Client: How does a binder get a grip on a site made mostly of greasy side chains, many of them on loops, with a few positive charges mixed in? My target is a DUF1990 domain-containing protein from an Actinomycetes bacterium, and my design is a 70-residue minibinder.

Target: MSVPRKPKPRAELRGWASTQRQAPDGAIESEQRVALPHPVVAWDADGARALGRRYWREVEGSLLGLVRPRRAGPGLELRLLGLGPVLLRFDAPRVEASAVRVGCTYPIAGGALARRRGGEISFVQFDGGRLELSSAIRGFFPFLAGRTGRRSLGGTLYKHVQSRIHVAISRRYFAHLIAEASR

Starting design: MEEKKSVEIFEKFKEIFEKILEPSSNSSIYKKIFKKLQKNFKIKAEEDDEDEAELIIDVFILVVMIALDR

Predicted complex (target, then binder):
Amino acid sequence: MSVPRKPKPRAELRGWASTQRQAPDGAIESEQRVALPHPVVAWDADGARALGRRYWREVEGSLLGLVRPRRAGPGLELRLLGLGPVLLRFDAPRVEASAVRVGCTYPIAGGALARRRGGEISFVQFDGGRLELSSAIRGFFPFLAGRTGRRSLGGTLYKHVQSRIHVAISRRYFAHLIAEASR
Amino acid sequence: MEEKKSVEIFEKFKEIFEKILEPSSNSSIYKKIFKKLQKNFKIKAEEDDEDEAELIIDVFILVVMIALDR
Repeated sequence: MSVPRKPKPRAELRGWASTQRQAPDGAIESEQRVALPHPVVAWDADGARALGRRYWREVEGSLLGLVRPRRAGPGLELRLLGLGPVLLRFDAPRVEASAVRVGCTYPIAGGALARRRGGEISFVQFDGGRLELSSAIRGFFPFLAGRTGRRSLGGTLYKHVQSRIHVAISRRYFAHLIAEASR
Repeated sequence: MEEKKSVEIFEKFKEIFEKILEPSSNSSIYKKIFKKLQKNFKIKAEEDDEDEAELIIDVFILVVMIALDR
């Protein structure tokens, strides 16, 4: 029996910032941050791993089950449905944990949405005086990003489609973590 | 405020996509995906949930991009 879904209270995404930048070689940097009213995970390796697991759970939920995270050896794959192409592939995550910082970083290994292996996606809870949660992509080469001057359409498509989806998922991810930890 | 614009955009993309995919690809899988997206879009638009409706439009566009990948 499922509990009726309570209307989501307006989650306060205080200190929300979203930046995106494309390097001259076509690599994408994208970071979303929010100020936290309280920690959303424990300050240990289990908390760091939970940052990663909760993000992939959010991806599947936000994309209506059309993109499915699956373990692939020590890493992870995002598949289109159960039998569709691998959209993105990740190596085993790296986990960091200290009294003031927990992070989970997945190296990007490939997939249909990646032009080549490279880059990473990271999820970090950090207390540097202000308590923050971040979701960041660094060094990623989208399959539609420009390679030479002949592929500027790829960068445009990324900005308008993949980028908006990643930002929306990050907003939902932050909001859900904050709401769950507020109980 | 932007609900009608979002609905109009979704219907235009759906129409274009159906014409492009019907003759040339594994259209049964993509038809199932688009029926699911359309159903959820209608529900969220009727619930006046602008953020979810916009996300569904972006997912629809992503699926089109994947289907057109050669």

Consultant: It has to cover hydrocarbon while leaving charged groups access to water or a partner. At the start, the binder's helix 2 lies against the target's loop residues Leu64, Leu66 and Leu81, while its helix 3 follows the target helix carrying Val161, Arg164, Ile165 and Arg172. Every effect here is judged from a modelled interface, so structures and outcomes alike are computed, not measured.

Client: What does I61L/L62Y do in helix 3?

Consultant: Computed binding is essentially unchanged, so the starting design stays. Either residue at binder position 61 rests on the target's Val161. Where Leu62 meets only the target's Ile165, the larger Tyr62 also reaches its Leu113, Tyr158, Val161 and Gln162. Touching more residues does not necessarily improve the ranking.

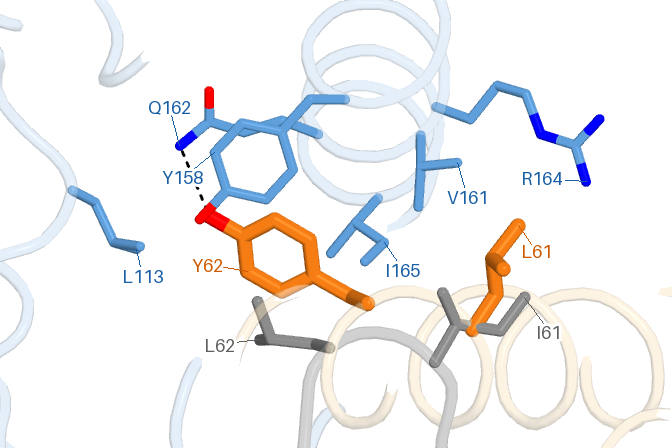
I61L/L62Y near the target's Tyr158, Val161 and Ile165, with old side chains gray, new ones orange and target residues blue. Dashes in these pictures mark polar contacts in a single prediction; the description keeps to bonds found in a majority of the models.

Client: And I33K/I66L, in helices 2 and 3?

Consultant: This mutant ranks better and becomes the best design so far. Ile33 contacts the target's Leu66 and Leu81, whereas Lys33 lies along its Leu81 and Leu83, despite the like charge of its Arg68 nearby. Binder position 66 goes from grazing the target's Leu80 and Leu87 to sitting against its Ala112 and Phe143. The whole binder shifts: Lys36 and Asn40 leave the target's Leu64, Phe17 finds its Leu80, and Tyr30 hydrogen-bonds to its Leu83 backbone. Neither substitution can take the credit alone.

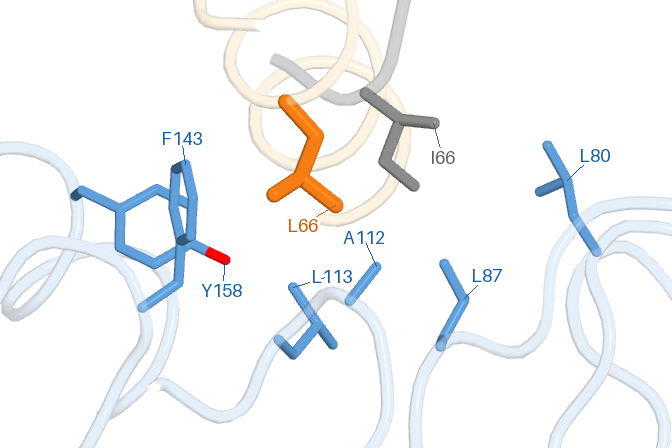
I66L with the target's Leu80, Leu87, Ala112 and Phe143.

Client: What about L37W in helix 2?

Consultant: Computed binding goes up, and the substitution is kept. Leu37 touches the target's Leu64 and Leu66. Trp37 retains both, adds the target's Leu81 and hydrogen-bonds to its backbone at Leu63 and Leu64. Tryptophan probably suits these loops because its broad ring covers leucines while its NH serves backbone carbonyls, which loops often leave free.

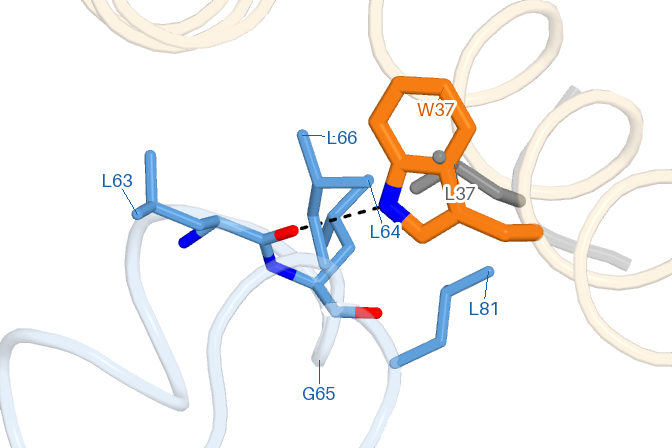
L37W beside the target's Leu63, Leu64, Leu66 and Leu81.

Client: How does Y30D/V63H fare?

Consultant: It ranks far worse and is dropped. Beforehand, Tyr30 in helix 2 lies on the target's Leu81, Leu83 and Gly84, and Val63 in helix 3 on its Leu80 and Leu87. The mutant cannot be placed reliably, so its contacts are unknown. Polar groups among leucines are a plausible cause, but either substitution could be responsible.

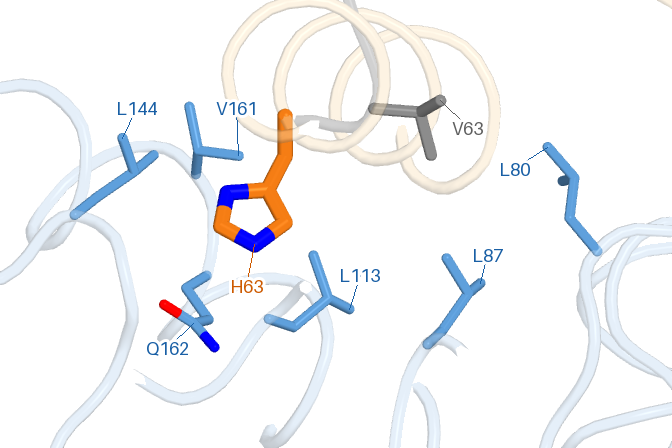
V63H with the target's Leu80, Leu87 and Leu113.

Client: What happens with D49E, in the loop between helices 2 and 3?

Consultant: It is predicted to be tolerated, with no gain, and is not carried forward. Asp49 forms a salt bridge with the target's Arg10, while the longer Glu49 only brushes its Lys8. That bridge seems to contribute little.

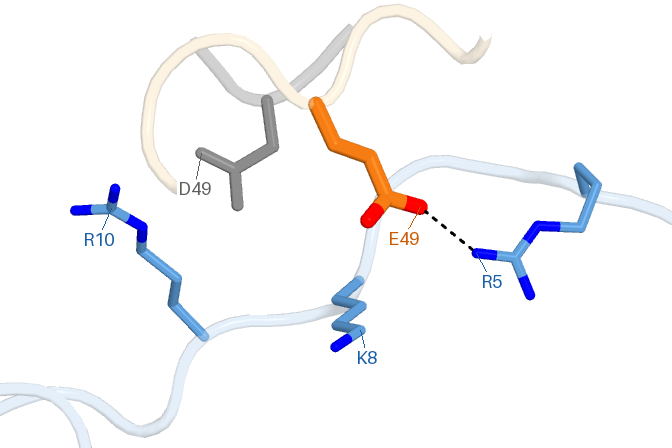
D49E near the target's Arg5, Lys8 and Arg10.

Client: And E52H, early in helix 3?

Consultant: The predicted effect is positive, making this the best design so far. Glu52 forms a salt bridge with the target's Arg172. His52 gives that up but stays against the arginine and hydrogen-bonds to the target's Ser62 backbone. The binder's Leu21 also picks up the target's Leu81. A ring that both packs and bonds may be worth more here than a charge pair.

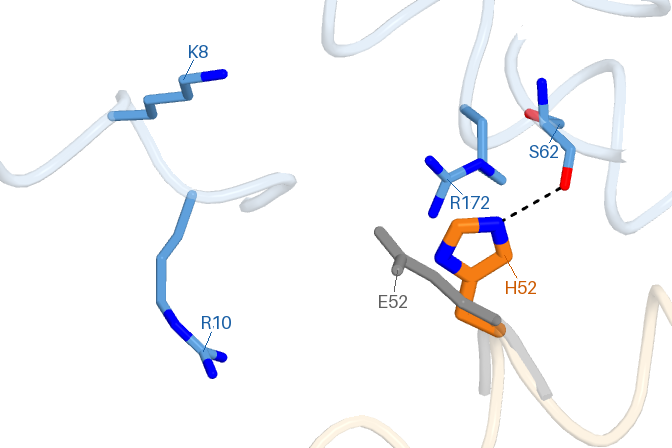
E52H with the target's Ser62 and Arg172.

Client: What does E46D/D69S do?

Consultant: It ranks better, and both substitutions stay. Position 46, in the binder's helix 2, has no lasting target contact with either side chain. In helix 3, Asp69 touches the target's Phe143 and Ala145, and Ser69 keeps only the phenylalanine. Removing a charge beside a nonpolar patch might help, but the contacts do not explain the gain or say which substitution provides it.

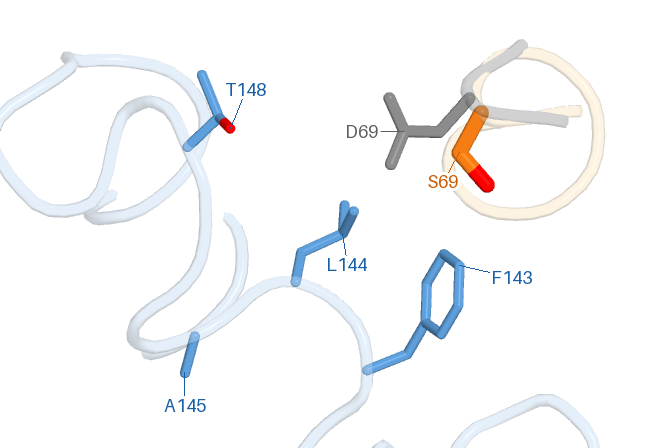
D69S beside the target's Phe143 and Ala145.

Client: How about M65I in helix 3?

Consultant: Computed binding goes down, so Met65 remains. It nestles against the target's Leu144, Leu157 and Tyr158, whereas Ile65 merely skims the first and last. The binder's Leu66 also loses the target's Leu113. The spot appears to need methionine's reach and flexibility, which a shorter, branched side chain lacks.

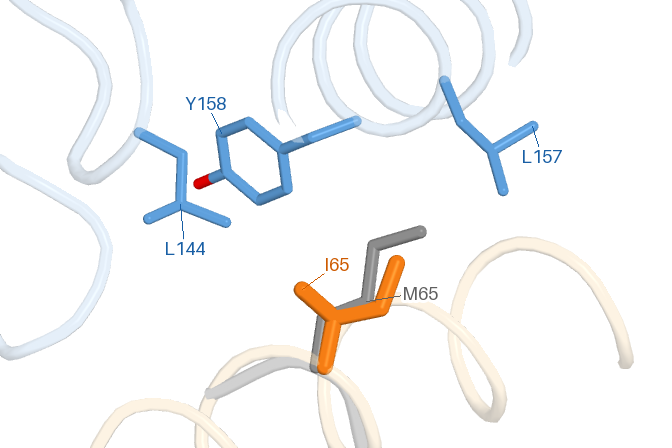
M65I with the target's Leu144, Leu157 and Tyr158.

Client: And Y30D by itself?

Consultant: It is predicted to be severely damaging and is discarded. Tyr30 lies on the target's Leu83 and Gly84 and hydrogen-bonds to their backbone. Asp30 makes no stable contact, and the binder's Lys33 loses that leucine too. A short, charged group probably prefers water to this greasy loop. This substitution could account for the earlier double mutant's fall, leaving the effect of V63H unresolved.

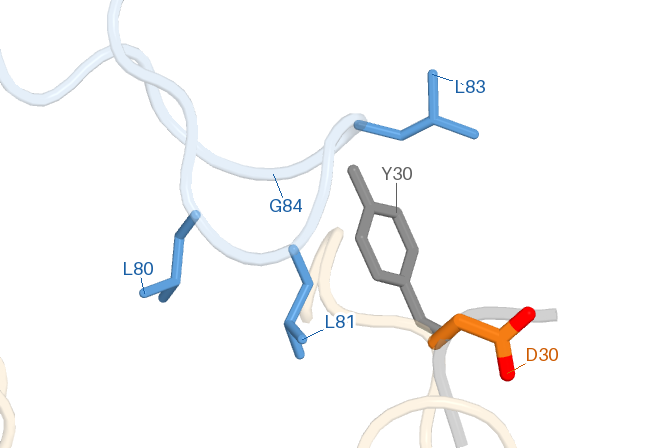
Y30D near the target's Leu81, Leu83 and Gly84.

Client: What comes of V59A in helix 3?

Consultant: The mutant ranks worse, and Val59 is retained. Valine spans the target's Leu63 and Ile165, but alanine reaches only the leucine. The binder's Phe17, Leu21 and Phe34 each lose a contact as well, although Lys33 and Leu62 each gain one. Trimming two methyl groups likely leaves a gap in the nonpolar core of the interface.

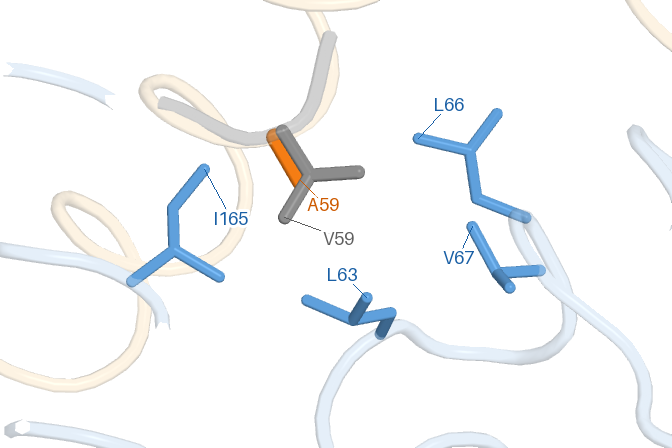
V59A with the target's Leu63 and Ile165.

Client: And I56P, in the same helix?

Consultant: The predicted effect is strongly negative, so Ile56 stays. It sits against the target's Leu63 and Leu64, and with proline no trustworthy bound arrangement emerges. Proline lacks the backbone NH that a helix needs, so it may distort helix 3 as well as removing that packing.

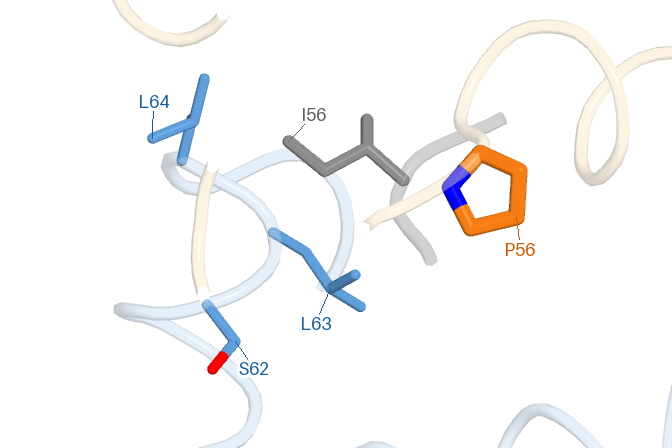
I56P laid onto the earlier design's pose, beside the target's Ser62, Leu63 and Leu64.

Client: What about its neighbour, L55Y?

Consultant: Computed binding goes down sharply, and the mutant is set aside. Leu55 fits among the target's Leu63, Ile165, Ala168 and Ile169. The tyrosine version has no dependable placement on the target. My inference is that this hollow is too tight and nonpolar for a long ring tipped with a hydroxyl.

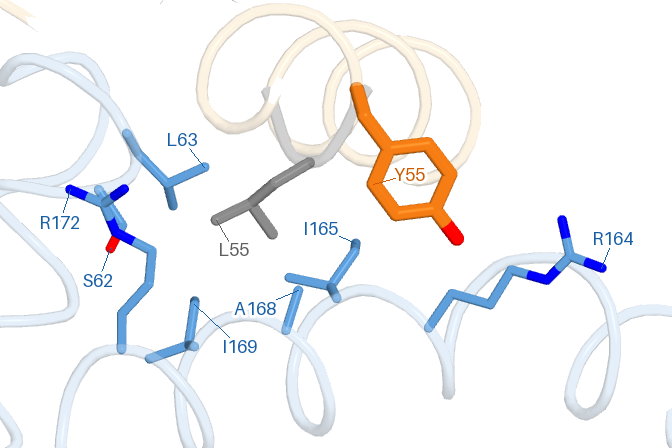
L55Y with the target's Leu63, Ile165, Ala168 and Ile169.

Client: How does D58F do, a turn further along?

Consultant: It ranks far worse and is not adopted. Asp58 touches the target's Val161 and Ile165 and forms a salt bridge with its Arg164. Phe58 touches all three but cannot pair with the charge. The binder's His52 also leaves the target's Arg172, which pairs with the binder's Asp51 instead. The lost bridge probably matters, though the ring's bulk may contribute.

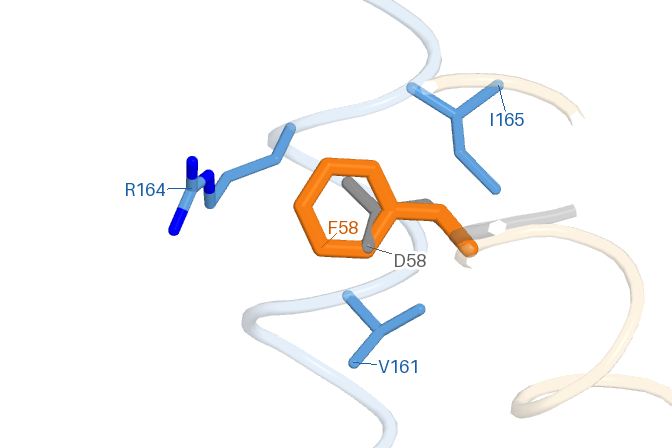
D58F beside the target's Val161, Arg164 and Ile165.

Client: What does Y30L do in helix 2?

Consultant: It is predicted to be advantageous and gives the best design so far. Leu30 forfeits tyrosine's hydrogen bonds to the target's Leu83 and Gly84, yet still lies against both and adds the target's Leu81, which the binder's Lys33 now touches too. Taken together, tyrosine, aspartate and leucine suggest that nonpolar fit counts for more here than hydrogen bonding.

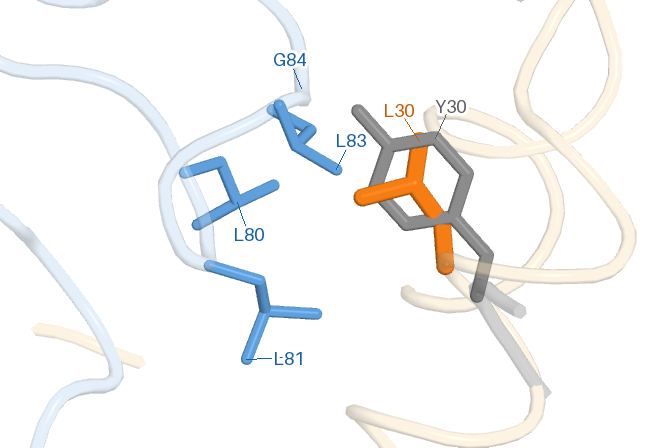
Y30L with the target's Leu81, Leu83 and Gly84.

Client: And D48F, in the loop before helix 3?

Consultant: There is a large drop in computed binding, so Asp48 is kept. The aspartate hardly reaches the target's Lys8. Phe48 settles on the target's Leu64, where the binder's Phe41 arrives and its Lys44 departs, while the binder's Leu21 loses the target's Leu80 and Leu81. The new contact may pull the binder off its seat, or the loop may need aspartate for its shape.

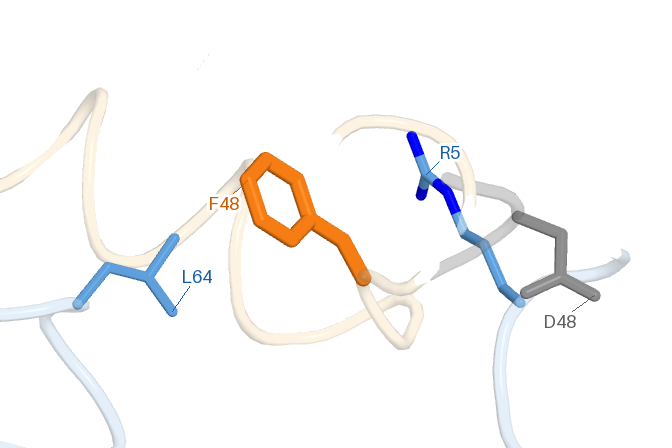
D48F with the old binder laid onto the new pose, near the target's Arg5 and Leu64.

Client: What about L21V/D51N, in helices 1 and 3?

Consultant: This mutant ranks far worse, and neither substitution is kept. Leu21 reaches the target's Leu80 and Leu81, while the shorter Val21 holds no contact, and the binder's Leu30 also loses the target's Leu81. Binder position 51 has no regular partner on the target before or after. Lost reach is the more visible explanation, but removing the charge could matter too.

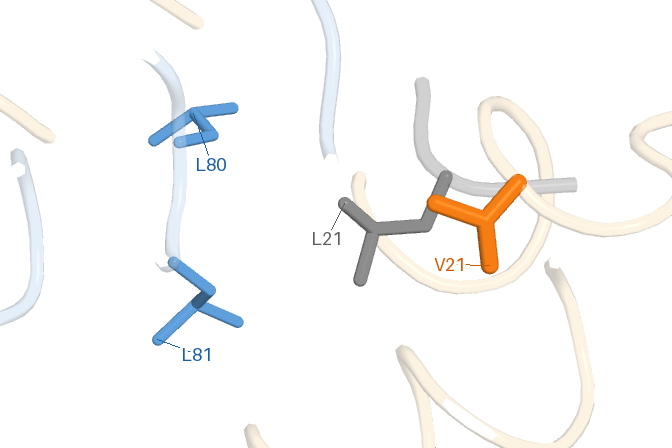
L21V with the target's Leu80 and Leu81.

Client: And N40S in helix 2?

Consultant: The predicted effect is neutral, and the best design so far stands. Both Asn40 and Ser40 only graze the target's Leu64, so this position seems peripheral.

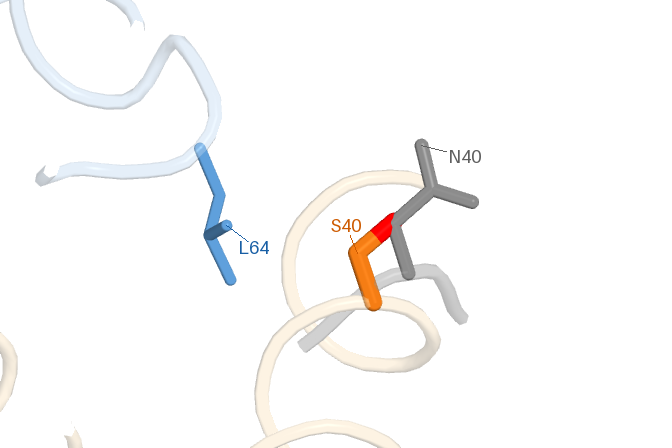
N40S beside the target's Leu64.

Client: Which design comes out best overall?

Consultant: The one carrying Y30L/I33K/L37W/E46D/E52H/I66L/D69S. It ranks far better than the start, and its interface is predicted with confidence.

Final design: MEEKKSVEIFEKFKEIFEKILEPSSNSSILKKKFKKWQKNFKIKADEDDEDHAELIIDVFILVVMLALSR

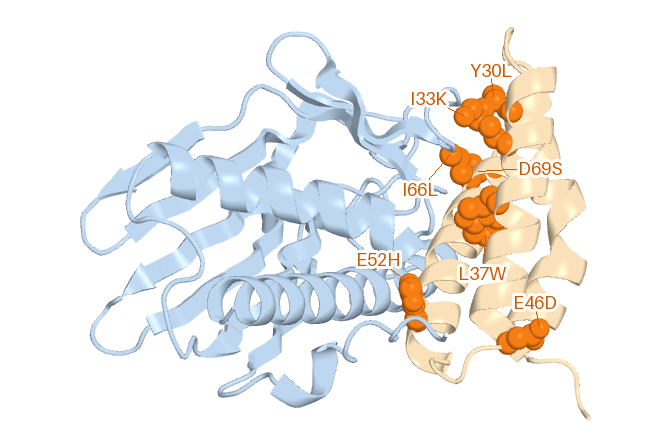
The whole final complex, with the target pale blue, the binder pale orange and side chains that differ from the start as orange spheres.

Client: So what does this target want from a binder?

Consultant: The predictions favor a nonpolar face with closely fitted side chains. On the binder's helix 3, that means leucine at 55, branched hydrocarbons at 56 and 59, and a long, flexible methionine at 65, supported by Leu62, Val63 and Leu66. The binder's Phe17, Leu21, Leu30 and Trp37 cover the target's leucine-rich stretches, with nonpolar packing preferred at 30 and a broad ring that can donate a hydrogen bond at 37.

Polar groups are favored where they have particular partners: the binder's Asp58 with the target's Arg164, and its His52 with the target's Ser62 backbone. The salt bridges from binder positions 49 and 52 appear dispensable.

On the binder, the predictions argue against aspartate at 30, shorter side chains at 59, 65 and possibly 21, proline within helix 3, and large aromatic rings at 48, 55 or 58. Even on this greasy site, extra hydrocarbon is expected to help only where its shape fits.